A phenylalanine on a helix is the landmark of this site on the addiction module antitoxin RelB from the Parcubacteria group. Around it lie tyrosines, prolines and aliphatic side chains, interspersed with lysines. The binder is a nanobody, and residues are numbered sequentially along each chain, not by an antibody scheme. Every structure here is a prediction, and every outcome is computed from those models, not measured.

The target: MEKCKITYHPKVFKIDIPRLKYLAKKILPIIYKKLSFYPETYGLPLRSPLKGYWKLRIGDYRIIYKIVDNEIRIQVIGHRREVYEIVKRRLGLI

The starting nanobody: QVQLQESGGGLVQPGGSLRLSCTASESFSNILAMGWYRQISGKERELVARIILVINQTDYSDSVKGRFTITRDNTKNTVYLQMNSLKRGDTAVYYCNAYPYRGKDLPEIWGQGTQVTVSS

Modelled complex:
């Protein structure tokens, strides 16, 4: 099975990872395990205004990503309460 | 407090190679990720290379992909940046960066910076 490459938006490590604090130790391995081989199995496609993006749920957290060929581009990692506002702002939709 | 000791910078001609080292004062089991950013004069600090230690995943900026390689030595708590095929545009101050765990916190820490100059 071909392994997908995972990349991160610059603000993921600048903002999102520091906000996760210790939880990053638990969340990053789950992202890697699920999205490296099964990005369309574990995730759900999003609708407008985020059409073309996907979400992965890990507890109260959401990972917003885009699939481009064999590359998984992580855009936001955040709490479900705020993640959609963050991704819209980060992508320039608001 | 985790400390980072950097070494390996200097002056090199275009096409040359350098290896940067960054040694952490703690075991890699207590560190989420380490990497290198650079600051080209007049520009903001930008990612060069990162290794997410907990999953052993590397990440490179497009400008260095294929030329630079980040590696780790767990026994020395050290990451290395092998820089090959250096170009004048690679001239910058290179900063080691790390995300050590501290209780439930994950502070970002930086090394002192190492000058790399590519000039004939």
């Amino acid at each position: 099975m071909e392994k997908c490459k995972i990349t991160y938006h610059p603000k993921v490590f600048k903002i999102d990872i520091p906000r996760l604090k210790y939880l990053a130790k638990k969340i990053l391995p789950i992202i890697y395990k699920k999205l490296s081989f099964y990005p369309e199995t574990y995730g759900l496609p999003l609708r407008s205004p985020l059409k073309g993006y996907w979400k992965l749920r890990i507890g109260d957290y959401r990972i917003i990503y885009k699939i481009v060929d064999n590359e998984i581009r992580i855009q936001v990692i955040g709490h479900r309460r705020e993640v959609y506002e963050i991704v819209k702002r980060r992508l320039g939709l608001i | 407090q985790v400390q980072l000791q950097e070494s390996g910078g200097g002056l090199v001609q275009p096409g040359g190679s350098l290896r940067l080292s960054c040694t952490a004062s703690e075991s890699f089991s207590n560190i989420l990720a380490m990497g290198w950013y650079r600051q080209i004069s007049g520009k903001e600090r930008e990612l060069v290379a990162r290794i997410i230690l907990v999953i052993n995943q590397t990440d490179y900026s497009d400008s260095v992909k294929g030329r630079f390689t980040i590696t780790r030595d767990n026994t020395k708590n050290t990451v290395y940046l092998q820089m090959n095929s250096l170009k004048r545009g690679d001239t910058a101050v290179y900063y080691c960066n790390a995300y050590p765990y501290r209780g439930k916190d994950l502070p970002e820490i930086w090394g002192q910076g190492t000058q790399v100059t590519v000039s004939s």

At the outset, the nanobody's Arg50, Ile52 and Tyr99 gather around that landmark, the target's Phe13. CDR2 also reaches the target's Tyr8, Pro29 and Tyr32, while CDR3 covers its Ile17, Lys21, Tyr22 and Lys25. Each step makes substitutions in the nanobody and is compared with the parent, the best design so far.

The first step combines Arg50Gly, Ile52Phe and Tyr99Arg, for a large predicted loss. All three original side chains lie against the target's Phe13, and with them replaced the nanobody has no reliable placement. Stripping one side chain, enlarging another and charging a third plausibly ruins the fit around the ring.

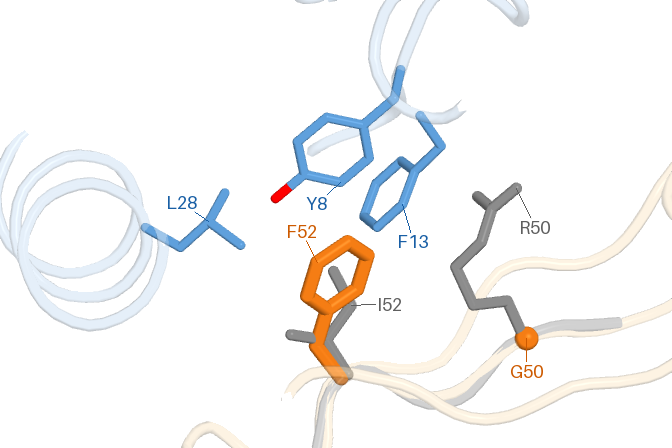
Ile52Phe and Arg50Gly laid onto the parent's pose near Tyr8, Phe13 and Leu28, with old side chains gray, new ones orange and target residues blue. Dashes in these pictures mark polar contacts in a single prediction; only those that persist from model to model count as bonds in the text.

With Arg50Asp, Tyr99Val and Tyr101Gln, predicted affinity decreases sharply. No credible complex emerges. Valine cannot supply the hydroxyl with which Tyr99 probably bonds to the target's Phe13 backbone, and glutamine offers its Lys25 no ring to lean on.

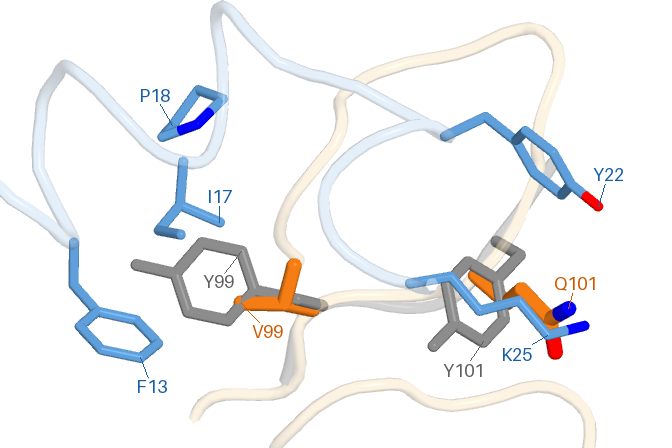
Tyr101Gln and Tyr99Val overlaid on the parent's pose beside the target's Phe13, Tyr22 and Lys25.

Leu32Ser, Gly103Ser and Leu106Phe leave predicted affinity about level. The nanobody shifts: position 32 moves from the target's Ala24 and Leu28 to Phe13, and position 106 lets go of Ile17 and Lys21. New hydrogen bonds from CDR1 to the target's Lys25 and Tyr22 may offset those lost by Gln57 and Tyr99. The parent stays.

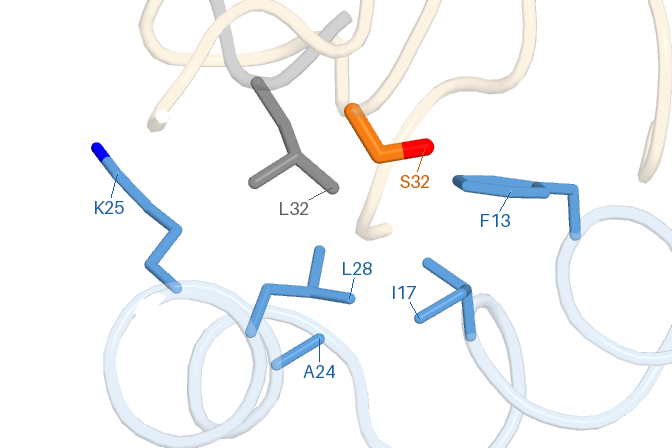
Leu32Ser with the target's Phe13, Ala24 and Leu28.

A nanobody carrying Ile55Arg, Asp59Ser and Tyr99Leu is expected to be a much weaker binder. Its position on the target is uncertain. Arginine brings a charge where isoleucine met the target's largely nonpolar Pro29 and Tyr32, and leucine gives up Tyr99's hydrogen bond.

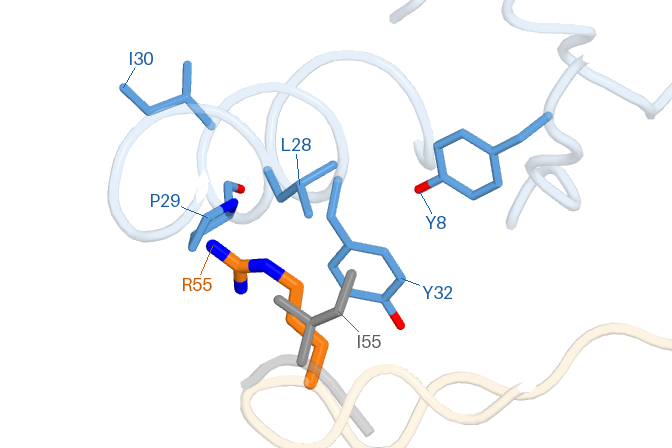
Ile55Arg placed on the parent's pose near the target's Pro29 and Tyr32.

Next come Pro100Tyr, Tyr101Phe and Pro107Leu in CDR3, and the modelled interaction gets stronger. Tyr101 rested against the target's Lys25, whereas Phe101 reaches Tyr22 as well. Positions 100 and 107 make no lasting contact before or after, but removing prolines could help the loop settle, so the credit cannot be divided. This becomes the parent.

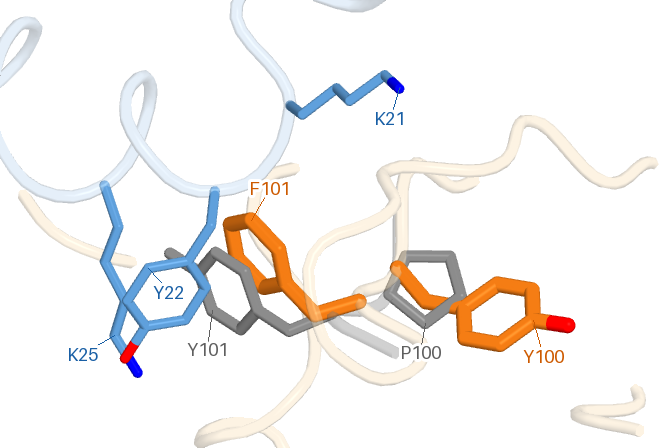
Tyr101Phe and Pro100Tyr alongside the target's Lys21, Tyr22 and Lys25.

Arg50Gly, Phe101Trp and Asp105Glu are predicted to destabilize the complex severely. The model finds no dependable arrangement. Glycine again removes a side chain from the target's Phe13, tryptophan may crowd Tyr22 and Lys25, and the longer glutamate could disturb the salt bridge to Lys21.

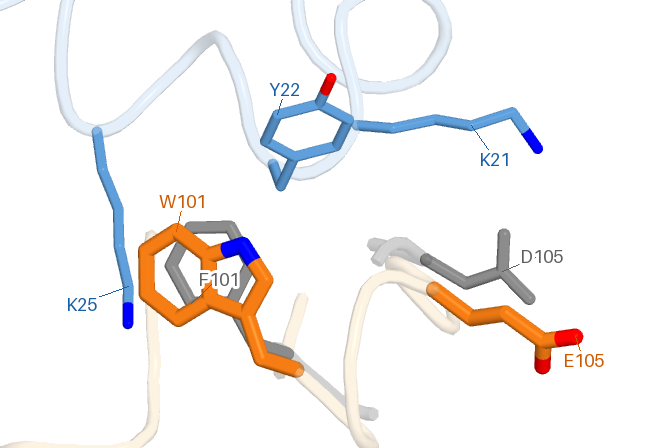
Phe101Trp and Asp105Glu by the target's Lys21, Tyr22 and Lys25.

Ala33Ser, Val54Ile and Ile55Val bring a predicted gain. Val54 only grazed the target's Lys25 and Pro29, but the longer Ile54 settles against Leu28, while the smaller Val55 still covers Pro29 and Tyr32. Ser33, like the alanine, just brushes Phe13. The nanobody's Tyr99 picks up the target's Pro18, and Gln57 loses its hydrogen bonds, so better nonpolar fit seems to outweigh them. All three substitutions carry forward.

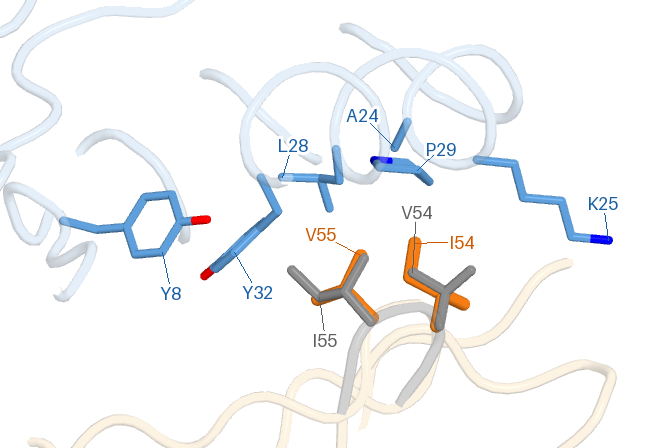
Ile55Val and Val54Ile among the target's Leu28, Pro29 and Tyr32.

After Ser33Ala, Phe101Tyr and Lys104Ser, predicted affinity decreases. Tyr101 adds a hydrogen bond to the target's Lys21 backbone, but Ser104 loses the backbone pairing that Lys104 had with Tyr22. Ala33 remains marginal, and the recently gained contacts with the target's Leu28 and Pro18 disappear.

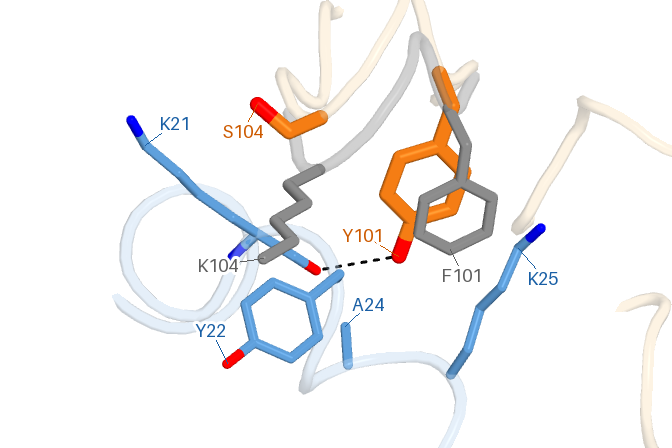
Phe101Tyr and Lys104Ser next to the target's Lys21, Tyr22 and Lys25.

Ser29Gln, Arg50Phe and Ile52Leu give a predicted loss. Gln29 drifts off the target's Lys25, while Phe50 adds Tyr8 and Leu52 adds Ile17, both keeping Phe13. Yet the nanobody's Leu32 leaves the target's Leu28, Val55 leaves Tyr32, and Tyr99 loses its hydrogen bond. Extra contact here apparently costs fit elsewhere.

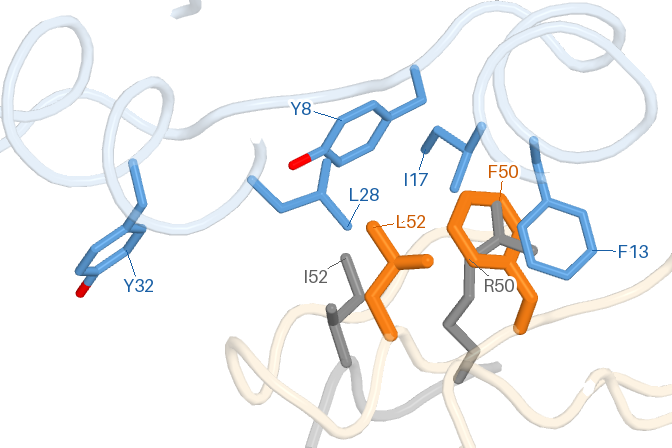
Ile52Leu and Arg50Phe around the target's Tyr8, Phe13 and Ile17.

The modelled interaction gets far weaker with Arg50Tyr, Tyr99Leu and Phe101Glu. No trustworthy pose remains. Two side chains bordering the target's Phe13 change at once, and although glutamate might seem a match for its Lys25, it cannot replace a ring lying along that lysine and Tyr22.

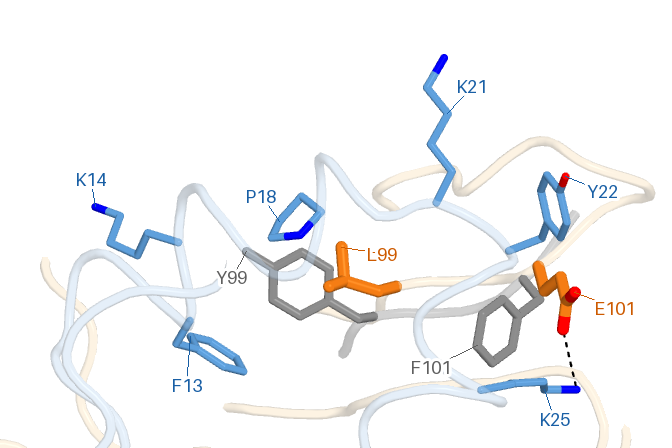
Phe101Glu and Tyr99Leu with the target's Phe13, Pro18, Tyr22 and Lys25.

Phe28Leu, Phe101Tyr and Gly103Arg are predicted to destabilize the complex. Position 28 stays clear of the target, and Arg103 loses glycine's faint touch on its Tyr22. Tyr101 bonds to the target's Lys21 and Lys25 backbone, but again Lys104's backbone bond and Ile54's contact with Leu28 vanish. The added hydroxyl does not appear to compensate.

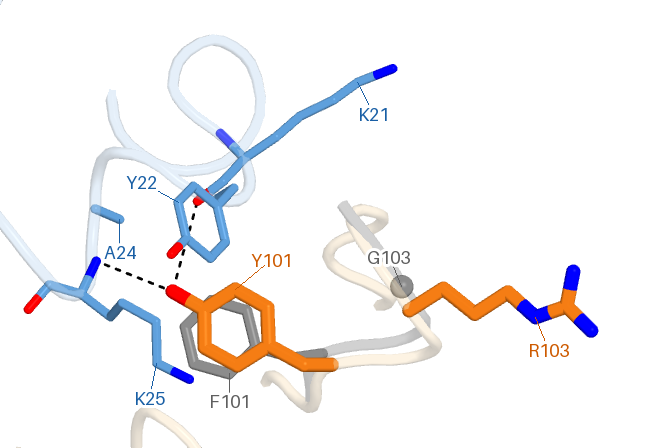
Phe101Tyr and Gly103Arg near the target's Lys21, Tyr22 and Lys25.

The variant with Ser29Arg, Ser33Ala and Ile54Met is expected to be a weaker binder. Positions 29 and 33 stay peripheral, while Met54 lies against the target's Lys25 and Pro29 instead of Leu28. The nanobody's Gln57 regains its hydrogen bonds, but Tyr99 loses the target's Pro18, which again suggests that the nonpolar contacts count for more.

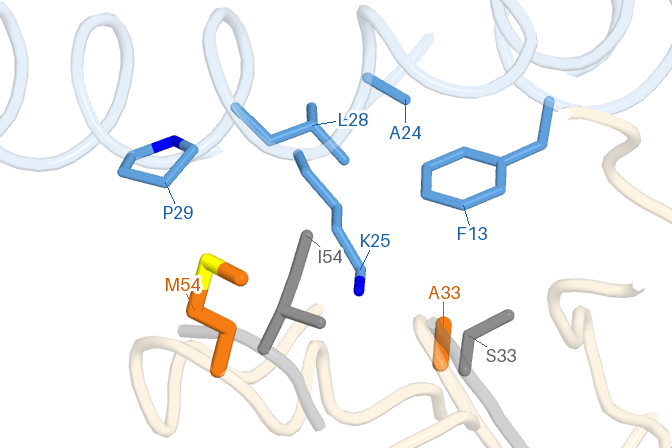
Ile54Met and Ser33Ala with the target's Phe13, Lys25, Leu28 and Pro29.

With Ile31Leu, Gln57Ala and Thr58Tyr, predicted affinity increases. Ala57 keeps glutamine's contact with the target's Tyr32, and position 58 goes from skimming Lys5 to hydrogen bonding with it through the nanobody's backbone. Val55 now also reaches the target's Leu28, while position 31 remains out of contact. CDR2 may simply sit more snugly, and this design takes over as parent.

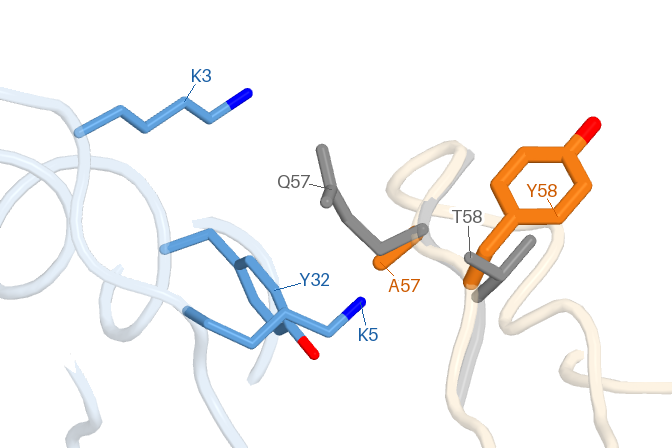
Gln57Ala and Thr58Tyr beside the target's Lys3, Lys5 and Tyr32.

A large predicted loss follows Ser33Asp, Ile52Leu and Asp59Glu. Asp33 and Leu52 both lose touch with the target's Phe13, and Glu59 only skims the Tyr8 region, much as aspartate did. The bond to the target's Lys5 goes too. A carboxylate is probably unwelcome so near the Phe13 ring.

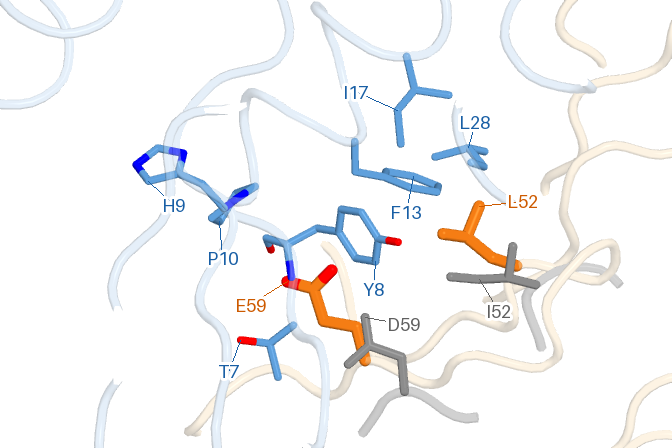
Ile52Leu and Asp59Glu near the target's Tyr8, Pro10 and Phe13.

Leu32Phe, Ile52Asn and Phe101Arg make the modelled interaction much weaker. The nanobody cannot be placed with any certainty. Asparagine puts a polar group by the target's Tyr8 and Phe13, arginine brings like charge toward its Lys25, and phenylalanine adds bulk at Leu28. Any of these could be responsible.

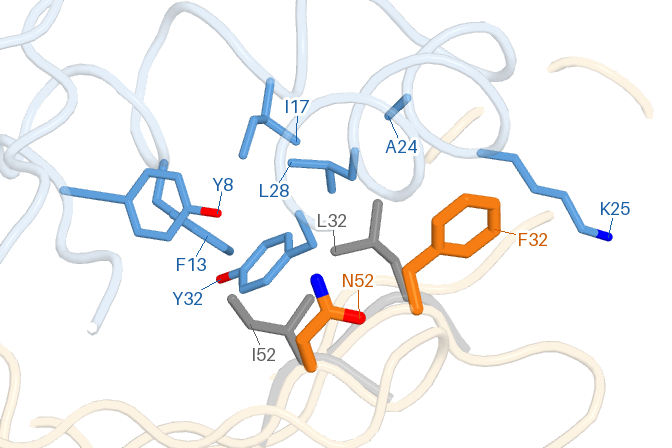
Ile52Asn and Leu32Phe superimposed on the parent's pose by the target's Tyr8, Phe13 and Leu28.

For Arg50Tyr, Val55Tyr and Asp59Gln, predicted affinity decreases steeply. Tyr50 and Tyr55 meet the same target residues as their predecessors, and Gln59 even adds a bond to the Tyr8 backbone. The nanobody's Ile54 loses the target's Leu28 and Tyr58 loses Lys5, perhaps through crowding, but the contacts hardly explain so large a drop.

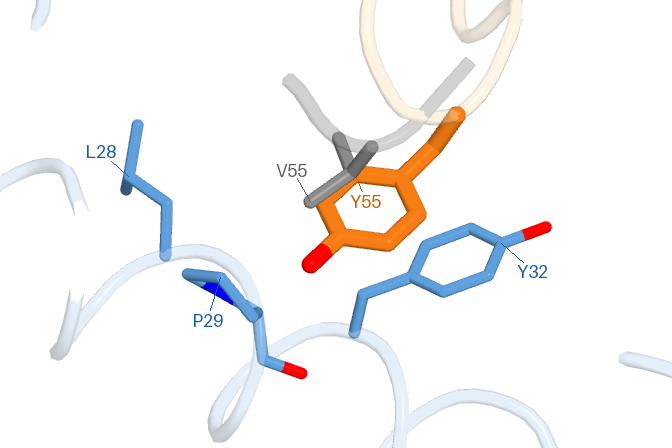
Val55Tyr against the target's Leu28, Pro29 and Tyr32.

Ile52Arg, Phe101Val and Leu106Met are predicted to destabilize the complex greatly. No convincing binding mode survives. Arginine puts a charge beside the target's Tyr8 and Phe13, and valine is probably too short to span Tyr22 and Lys25. Methionine's effect at Ile17 and Lys21 cannot be separated from these.

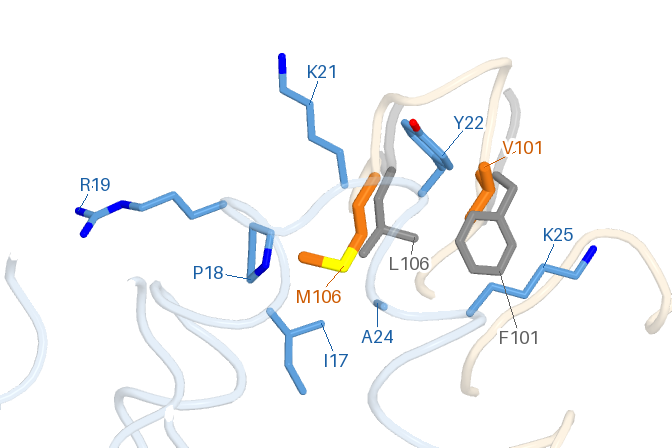
Leu106Met and Phe101Val set on the parent's pose near the target's Ile17, Lys21, Tyr22 and Lys25.

Tyr58Phe, Phe101Leu and Leu106Val amount to a predicted loss. Leu101 still meets the target's Tyr22 and Lys25, but Val106 trades Ile17 for Pro18, and Phe58 loses Lys5. The nanobody's Leu32 and Val55 also slip off the target's Leu28. Even conservative substitutions seem able to unseat neighboring loops.

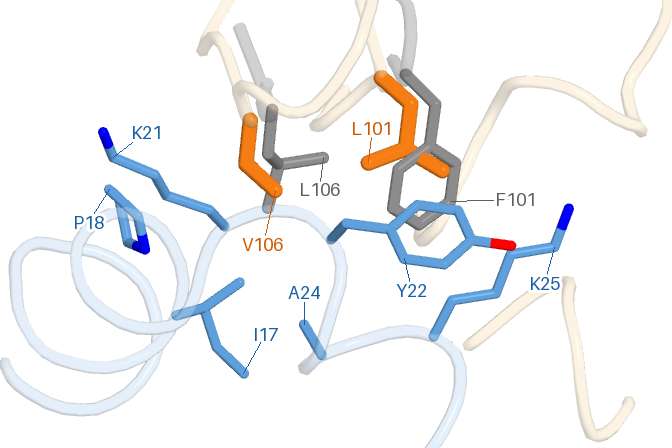
Leu106Val and Phe101Leu with the target's Ile17, Pro18, Lys21 and Tyr22.

With Ser33Ala, Val55Ile and Tyr58Leu, the modelled interaction gets weaker. Ala33 still just brushes the target's Phe13, Ile55 keeps Pro29 and Tyr32 but misses Leu28, and Leu58 drops the bond to Lys5. Since that bond uses the nanobody's backbone, tyrosine may help indirectly by positioning the chain.

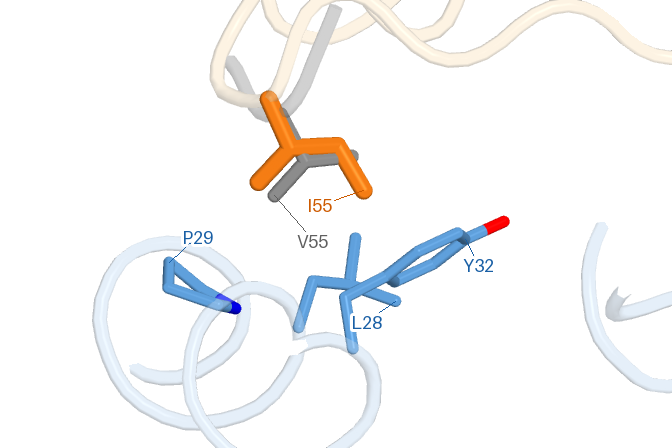
Val55Ile by the target's Leu28, Pro29 and Tyr32.

The best design overall carries Ile31Leu, Ala33Ser, Val54Ile, Ile55Val, Gln57Ala, Thr58Tyr, Pro100Tyr, Tyr101Phe and Pro107Leu. It is expected to be a much stronger binder than the start, and its interface is modelled with confidence.

Its sequence: QVQLQESGGGLVQPGGSLRLSCTASESFSNLLSMGWYRQISGKERELVARIILIVNAYDYSDSVKGRFTITRDNTKNTVYLQMNSLKRGDTAVYYCNAYYFRGKDLLEIWGQGTQVTVSS

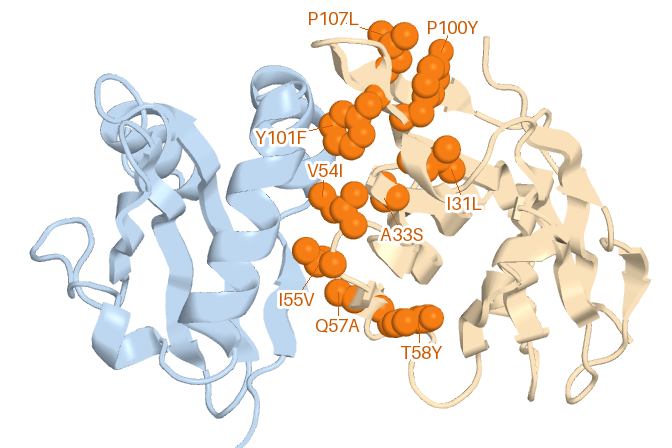
The whole final complex, with the target pale blue, the nanobody pale orange and side chains that differ from the start as orange spheres.

What the predictions favor is a close, mostly nonpolar fit, with the caveat that no substitution was tested alone. The target's Phe13 is best served by the nanobody's Arg50, Ile52 and Tyr99, the last also bonding to its backbone and reaching Pro18. Every variant that replaces one of these is a predicted loss. The target's Leu28, Pro29 and Tyr32 suit compact aliphatic side chains, supplied by Leu32, Ile54, Val55 and Ala57.

In CDR3, the models prefer phenylalanine at 101 against the target's Tyr22 and Lys25, supported by Lys104's backbone bond to Tyr22, Asp105's salt bridge to Lys21, and Leu106 against Ile17 and Lys21. In CDR2, they prefer tyrosine at 58, with its backbone bonded to the target's Lys5. They argue against new charges at nanobody positions 33, 52, 55, 99 and 101, against bulky rings at 52 and 55, and against gaining a hydrogen bond at the expense of the fit around the target's Leu28.